A tryptophan stands in a proline-rich loop of the target, with a phenylalanine as its next neighbour. The site around it also includes a proline-glycine loop and a helical stretch rich in leucine. The target is a DUF4166 domain-containing protein from Ahniella, possibly a single domain of it, and the binder is a 64-residue minibinder of four helices.

Target sequence: MSADIPTLATPRLFQSLLGAGFAQLPAANQAMHQIAGRSEAHGHARIERGRNLLARLVGAMARMPTAADRAPLCVRFDTVNPYTEQWTRRFGTQAFSSRLAMEHGALVERLFPLTLRFRLQVADGVLHWQLLDARVLGLIPMPRWFAPSVEAREWSDAGRYHFLAGVSLPGVGLIVRYQGSLDAPKPCPF

Starting binder: LLFLFLYFYLFFGKEFQDFFSKLQEKGDNEEEAFEELGEEYAKKNEAFKKFVEFMKKMMKKYFS

In silico complex, binder last:
């Protein structure tokens, strides 16, 4: 029998967004998305940055982590309410935060000044984040040919949570891509 | 925020596309070439001049 993953009494953000599809995720991935209160997960990531001048500047202005072959990574998960989480990703000494919420059946990530809407899909144990659209200051839609291109996936390998996230801009190219793995999340003090 | 509006406007301009194409041809020398090419293109119009001034300011601030 497969191991049962404890389920919170109140469904959390990703459980609500994925419905029955949540159970199709590997155990390590489910555990990462069943956080109550505050938890941290530790691991490492490879970080790539765009090499051209504009890409380097955009990444620096957005405070994206600098390129590294194997940077220590800590992701802190804060539950704001059952439909909203705040993620703080720390690569070495560099950190950025975003707020994730469910709105109208989609995952909405707010990373000032951008608001990104995603459709989540599970296929063969992989969680795919498909960008639907992007807005500036929450109101001004970016046309598709101007908006960022996002590559985002989560999976499990050897019982560990793995991820890949990459952002590119039309006309600029790759801004940042990071990929790596995390140990199981552990509750931490506020 | 002004950068995002200038990026949108200049992204579709031929001068913007030409500028970054030429800059990217310099490869590892892009930062050094930016000054010379930026001055050349800034003479062409006011919006490009403001973009170049903004870029210089941000490069100075963020490229330590």
């Amino acid at each position: 029998m497969s191991a049962d993953i404890p389920t919170l009494a109140t469904p959390r953000l990703f459980q609500s967004l994925l419905g029955a599809g949540f159970a199709q995720l590997p155990a390590a991935n489910q555990a990462m998305h069943q956080i109550a209160g505050r938890s941290e997960a530790h691991g490492h990531a490879r970080i790539e940055r765009g090499r051209n001048l504009l890409a380097r500047l955009v990444g620096a202005m957005a405070r994206m982590p600098t390129a590294a072959d194997r940077a220590p990574l800590c992701v802190r998960f804060d539950t704001v309410n059952p439909y909203t989480e705040q993620w703080t990703r720390r690569f070495g000494t560099q950190a950025f935060s975003s707020r994730l919420a469910m709105e109208h059946g989609a995952l909405v990530e707010r990373l000032f000044p951008l608001t990104l809407r995603f459709r989540l899909q599970v296929a063969d144990g992989v969680l795919h984040w498909q960008l639907l659209d992007a807005r500036v200051l929450g109101l001004i839609p970016m046309p598709r040919w101007f908006a960022p291109s996002v590559e985002a996936r989560e999976w499990s390998d050897a019982g560990r949570y793995h991820f890949l996230a990459g952002v590119s801009l039309p006309g600029v190219g790759l801004i940042v891509r990071y990929q790596g793995s995390l140990d199981a999340p552990k509750p931490c003090p506020f | 925020l002004l950068f995002l509006f200038l990026y949108f406007y200049l992204f579709f301009g031929k001068e913007f596309q030409d500028f970054f194409s030429k800059l990217q041809e310099k490869g590892d020398n892009e930062e050094e070439a930016f000054e010379e090419l930026g001055e050349e293109y800034a003479k062409k119009n006011e919006a490009f001049k403001k973009f170049v001034e903004f870029m210089k300011k941000m490069m100075k601030k963020y490229f330590s």

Every structure and every effect on binding described here is a computed estimate, and none has been measured.

In the starting complex, the binder's first helix lays Y7, F8, F11 and F12 against the target's W145 and F146. Its other helices gather around the target's N52, L53, L54, R56, L57, A60 and M61. Each step mutates the running best, which at first is this starting design.

## Step 1: Q17M

The predicted affinity conferred by Q17M about equals that of the running best. Q17, in the binder's second helix, has no lasting contact with the target. Methionine reaches the target's P170 and G171, and the binder settles into a different position. The added nonpolar contact brings no evident advantage, and the starting design is kept.

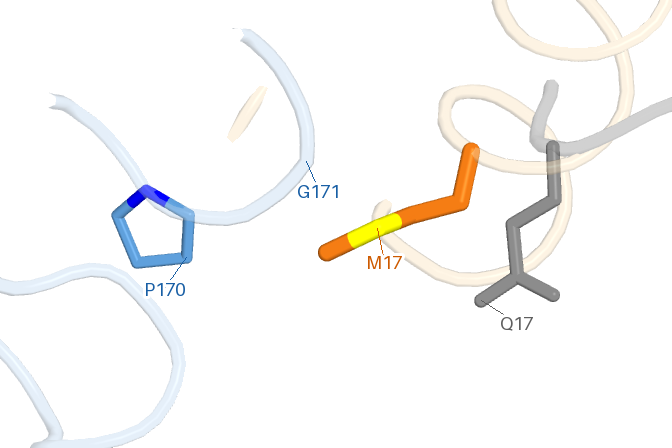
Q17M beside the target's P170 and G171, with the old side chain gray, the new one orange and target residues blue. The close-ups each come from a single predicted structure, whose polar contacts are dashed; a bond that most other predictions lack is treated as absent in the text.

## Step 2: Y7L/F63L

With Y7L/F63L, the modelled affinity of the binder for the target stays about where it was. The binder's Y7 touches the target's F146 and V172 and hydrogen-bonds to the backbone of P170, all of which leucine gives up. In the fourth helix, L63 keeps the target's R56 and L57 but loses L53, and the binder's M59 loses L57. These losses cost surprisingly little, suggesting that neither ring is essential in this arrangement. The pair is not carried forward.

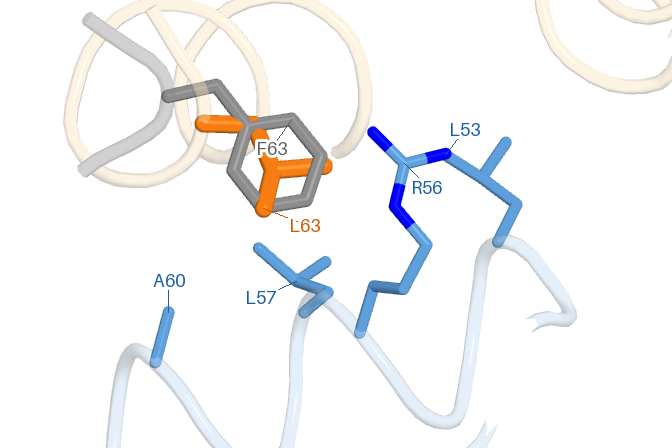
F63L with the target's L53, R56, L57 and A60.

## Step 3: F20S

The predicted interaction between the target and the F20S variant benefits greatly. F20, in the binder's second helix, rests against the target's L54. Serine instead forms a hydrogen bond to the backbone of the target's G171, and the binder repositions. Its L2 gains the target's M61 and P113 and its F3 gains L137, while its Y7 leaves F146 and its L23 leaves L53.

Glycine leaves its backbone accessible, which suits a short hydroxyl side chain. Removing the bulky ring may also let the binder seat itself more favorably, so the gain need not come from the hydrogen bond alone. F20S becomes the running best.

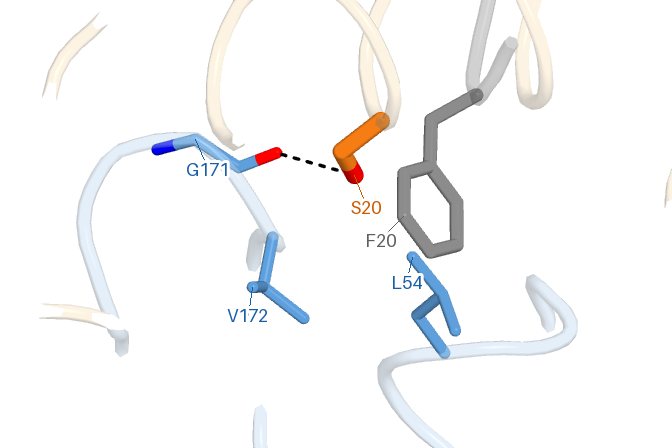
F20S with the target's L54, G171 and V172.

## Step 4: Y9R

After Y9R, the computed affinity for the target is much lower. In the running best, Y9 of the binder's first helix lies against the target's M142, F146 and L169 and hydrogen-bonds to the backbone of F146 and P170. Arginine retains none of this. The binder moves, and its L2 loses the target's M61, A62 and P113. Its F16 gains G171 and its L23 regains L53, apparently without compensating. Tyrosine seems suited here because it combines a nonpolar ring with a polar tip.

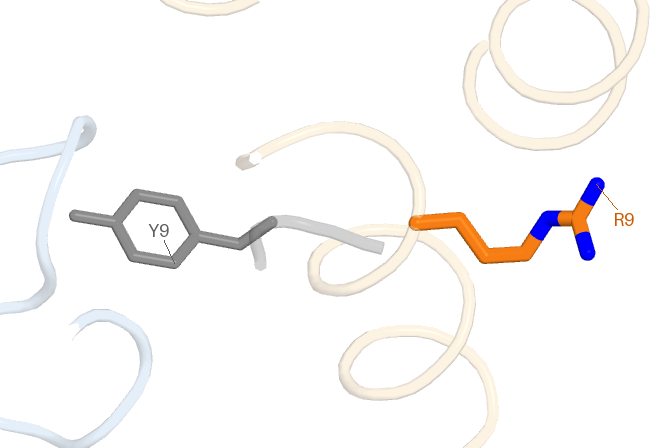
Y9R, with the old binder overlaid on the new pose and no target residue near enough to draw.

## Step 5: L23V/F54Y

L23V/F54Y is likely a setback for predicted affinity. The binder's L23 reaches the target's L54 from the second helix, and the shorter valine does not. In the binder's fourth helix, position 54 touches the target's M61 as either phenylalanine or tyrosine. The lost leucine contact is the visible difference, but the added hydroxyl could also carry a cost, and neither mutation is tested alone.

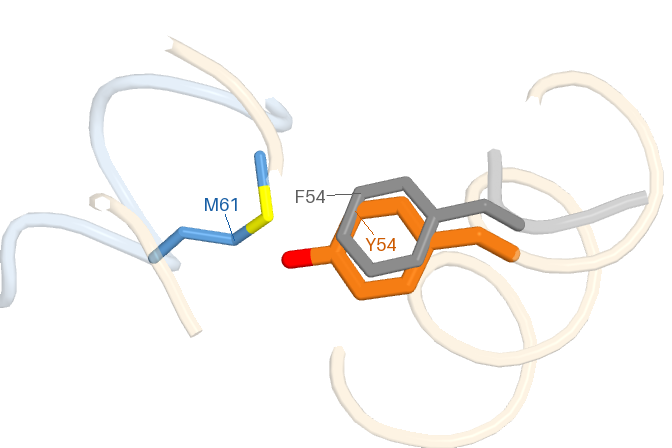
F54Y beside the target's M61.

## Step 6: Q17N

Variant Q17N is modelled as a compromised binder. In the arrangement that follows F20S, the binder's Q17 hydrogen-bonds to the backbone of the target's W145 and P170 and lies against F146 and G171. Asparagine offers the same amide on a chain one carbon shorter, and only grazes F146, P170 and G171. The binder's Q24 also loses its bond to G171. Reach appears to matter now that position 17 bridges two target loops, a role it did not have when methionine was tried.

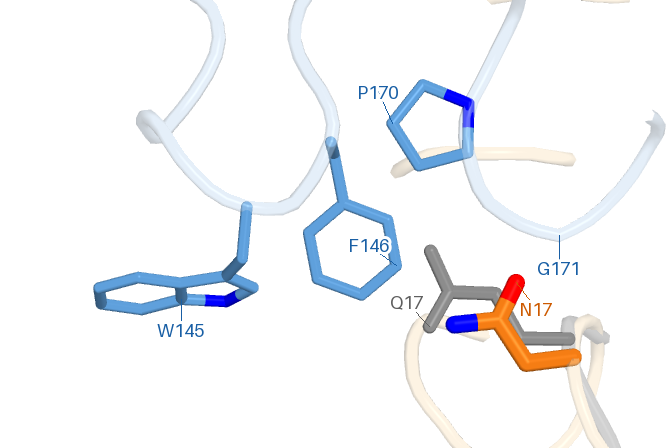
Q17N with the target's W145, F146, P170 and G171.

## Step 7: L10M/F19A

The predicted affinity conferred by L10M/F19A trails that of the running best by a wide margin. Beforehand, the binder's L10 sits against the target's M142 and F146, and its F19 against the target's L54. The variant cannot be placed on the target with any certainty, so its contacts cannot be read. Alanine removes a large hydrophobic surface and methionine adds flexibility, and either or both could be responsible.

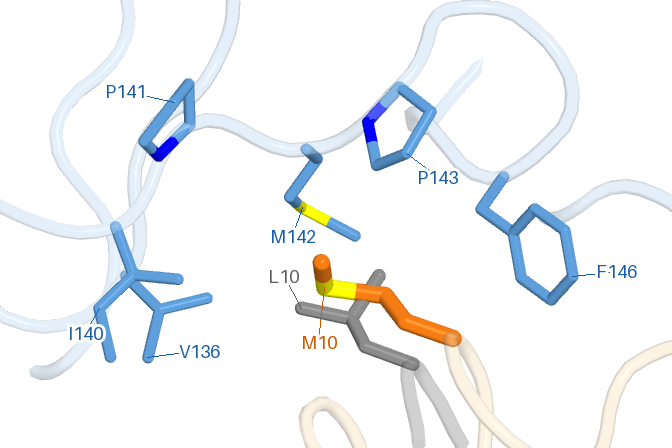
L10M with the target's V136, I140, P141, M142, P143 and F146.

## Step 8: Y9K/Q17F

With Y9K/Q17F, the expected affinity falls sharply. Lysine holds none of the target contacts of the binder's Y9. F17 touches the target's P170 and G171, but its ring cannot make glutamine's hydrogen bonds. The binder is displaced, with L2 leaving the target's M61, A62 and P113, while L1 finds L137 and F3 finds V58 and M61. Both mutations remove bonds to the same pair of target loops, so the loss cannot be assigned to just one.

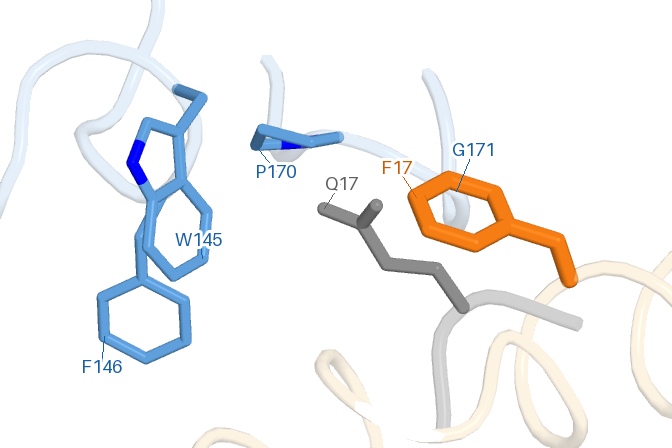
Q17F with the target's W145, F146, P170 and G171.

## Step 9: Q24T/M59L

The modelled interaction between the target and the Q24T/M59L variant suffers. Q24, in the binder's second helix, contacts the target's N52 and hydrogen-bonds to the backbone of G171 and V172. Threonine merely brushes N52. Leucine at binder position 59 preserves methionine's contacts with the target's L53 and L57, although the binder's F34 loses L53. Thinner coverage of N52 and L53 may explain the decline, with either mutation contributing.

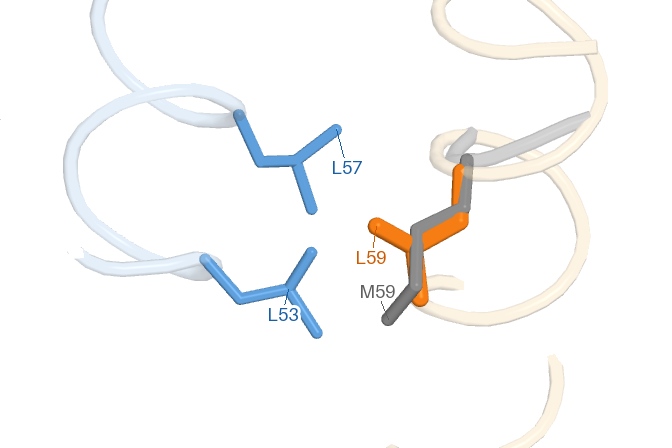
M59L with the target's L53 and L57.

## Step 10: E30T/F34L

After E30T/F34L, the predicted affinity is far lower. Both positions lie in the binder's third helix. E30 contacts the target's N52 and L53 and accepts a hydrogen bond from the L53 backbone, while F34 covers L53 as well. The smaller replacements only skim L53, and the binder's Q24 loses its bonds to G171 and V172. A carboxylate is a good partner for a free backbone NH at the start of a helix, so E30 plausibly anchors this edge, but its share cannot be separated from that of F34.

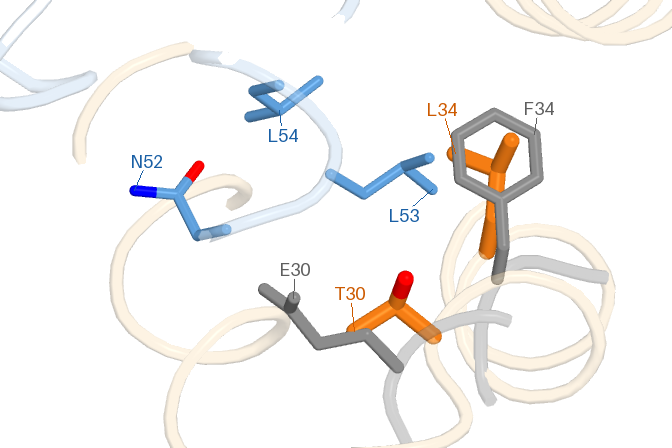
E30T/F34L with the target's N52, L53 and L54.

## Step 11: L10K

L10K is predicted to be a setback for binding. Lysine exchanges leucine's contacts with the target's M142 and F146 for a contact with P143 and a hydrogen bond to the backbone of P141. The binder's L6 also loses the target's V136. The new bond, which must compete with water, probably does not repay the loss of hydrophobic cover on methionine and phenylalanine.

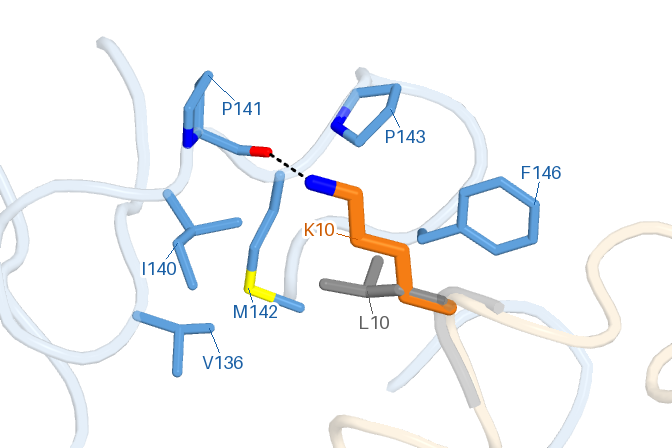
L10K with the target's V136, I140, P141, M142, P143 and F146.

## Step 12: Q24S/F34L

Variant Q24S/F34L behaves in the prediction as a weaker binder. S24 falls short of the target's N52, G171 and V172, and L34 makes no sustained contact with the target's L53. The binder's M55 gains the target's L54, apparently too little to make up the difference. As in steps 9 and 10, a decline accompanies reduced coverage of N52 and L53, with two mutations involved.

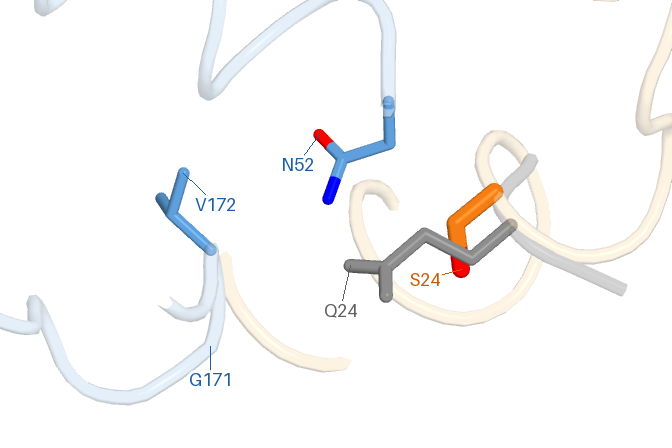
Q24S with the target's N52, G171 and V172.

## Step 13: Q24L

The computed affinity conferred by Q24L roughly matches that of the running best. Leucine keeps the contact with the target's N52 but cannot hydrogen-bond to G171 or V172. The binder's E30 gains a salt bridge with the target's R56, and its Q17 loses contact with G171. The hydrogen bonds of Q24 thus appear dispensable, or are offset by the salt bridge. Reaching N52 may matter more, although the threonine and serine variants each carried a second mutation. Q24 is retained.

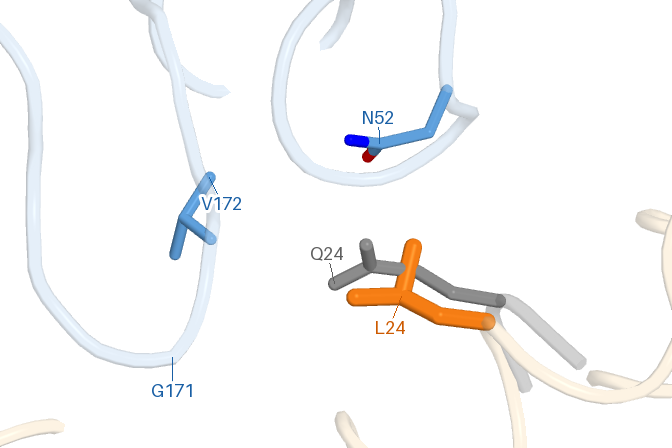
Q24L with the target's N52, G171 and V172.

## Step 14: L1D/L4T

With L1D/L4T, the predicted affinity rises. At the binder's N-terminus, L1 only grazes the target's M61, whereas D1 makes fuller contact. Position 4 stays clear of the target as either residue. The binder's M55 gains the target's M61, while its L6 loses V136 and its Q24 loses the bond to V172.

These small exchanges do not clearly explain the gain. Aspartate may stabilize the start of the first helix, and both mutations replace leucines that do little at the interface. L1D/L4T joins F20S in the running best.

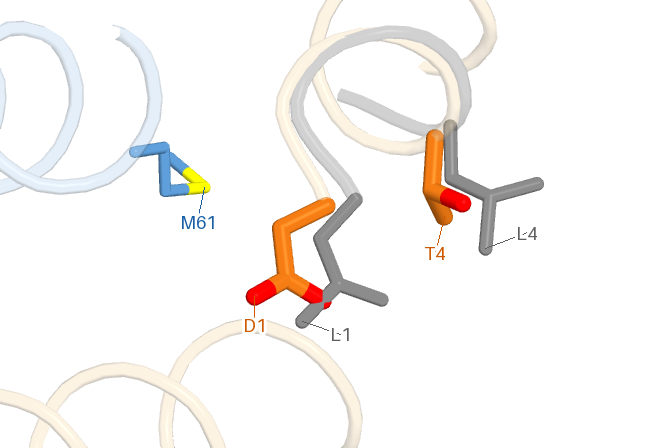
L1D/L4T with the target's M61.

## Step 15: Y9D

The interaction between the target and the Y9D variant is expected to suffer. Aspartate still touches the target's F146, but gives up M142, L169 and tyrosine's backbone hydrogen bonds. Nearby binder residues change partners: L6 trades the target's L114 for F146, L10 trades M142 for W145, and Q17 loses F146. Q24 regains its bond to V172. A short, charged side chain seems a poor substitute for a ring in these nonpolar surroundings.

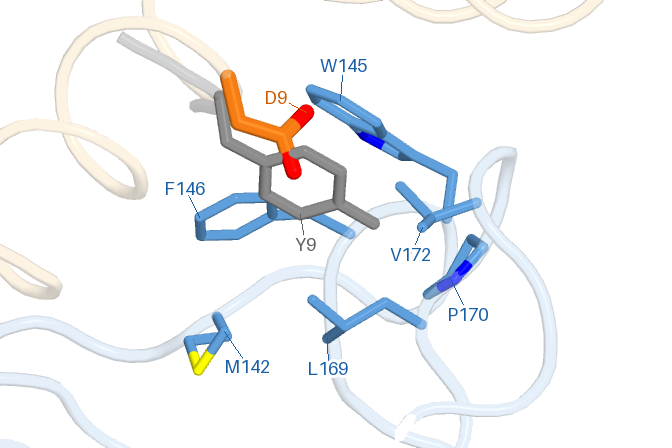
Y9D with the target's M142, W145, F146, L169, P170 and V172.

## Step 16: Y9K

After Y9K, the modelled affinity is lower. Here lysine touches the target's F146 and hydrogen-bonds to the backbone of P170, but misses M142, L169 and the bond to F146. The binder's L6, L10 and Q24 change partners as they do with aspartate, and its Q17 loses the bond to the target's W145. Since both positive and negative replacements fare worse, the likely common cause is the loss of tyrosine's fit rather than the sign of the charge.

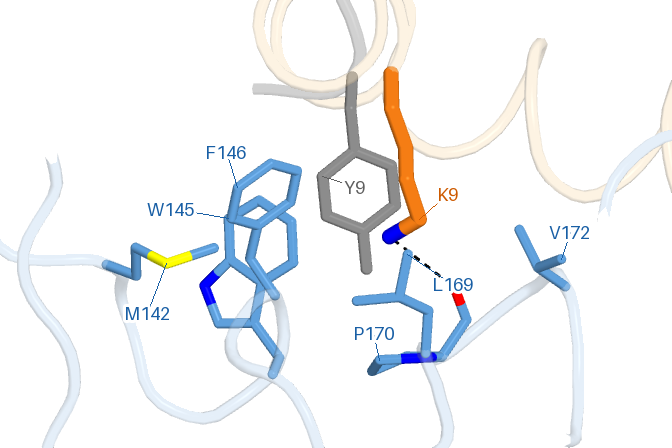
Y9K with the target's M142, W145, F146, L169, P170 and V172.

## Step 17: F5N

F5N is likely a major setback for predicted binding. F5, in the binder's first helix, covers the target's V58 and M61, and asparagine engages neither. The binder's D1 loses M61 and its L2 loses M61 and A62, with a new contact between L10 and the target's P143 as the only return. The ring appears to hold the binder's whole N-terminal end against this hydrophobic patch.

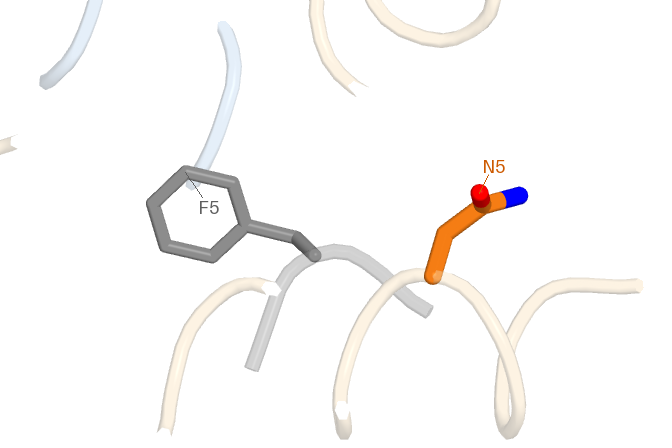
F5N, with the old binder superposed on the new pose and no target residue within drawing range.

## What the target asks of a binder

The best design is L1D/L4T/F20S. It is predicted to bind far better than the starting design, and its interface is modelled with confidence.

Final binder: DLFTFLYFYLFFGKEFQDFSSKLQEKGDNEEEAFEELGEEYAKKNEAFKKFVEFMKKMMKKYFS

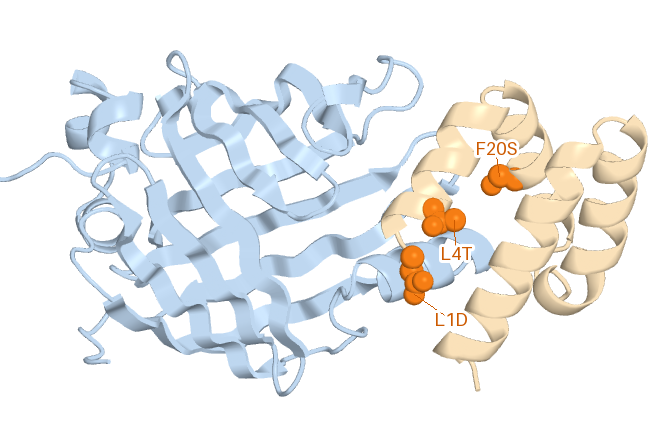
The whole final complex, with the target pale blue, the binder pale orange and the L1D, L4T and F20S side chains as orange spheres.

The predictions favor a first helix with a hydrophobic face. The binder's F5 supplies a ring for the target's V58 and M61, and L10 covers M142 and F146. Y9 fits among the target's M142, F146 and L169 while bonding to the loop backbones. Polar residues at binder positions 1 and 4 are favored as a pair.

In the second helix, the predictions favor polar side chains of the right length for the target's exposed backbone: glutamine at 17, reaching W145, and a small serine at 20, beside G171. Position 24 accepts glutamine or leucine, both of which reach the target's N52.

Along the target's helical stretch, the favored design keeps E30 bonded to the backbone of L53, F34 against that same residue, and L23 against the target's L54, though each was changed only within a pair. The binder's fourth helix completes the nonpolar cover over the target's L53, L57 and M61.

The predictions disfavor phenylalanine at binder position 20, charges at 9, lysine at 10, asparagine at 5 or 17, and combinations that shorten the side chains around the target's N52 and L53.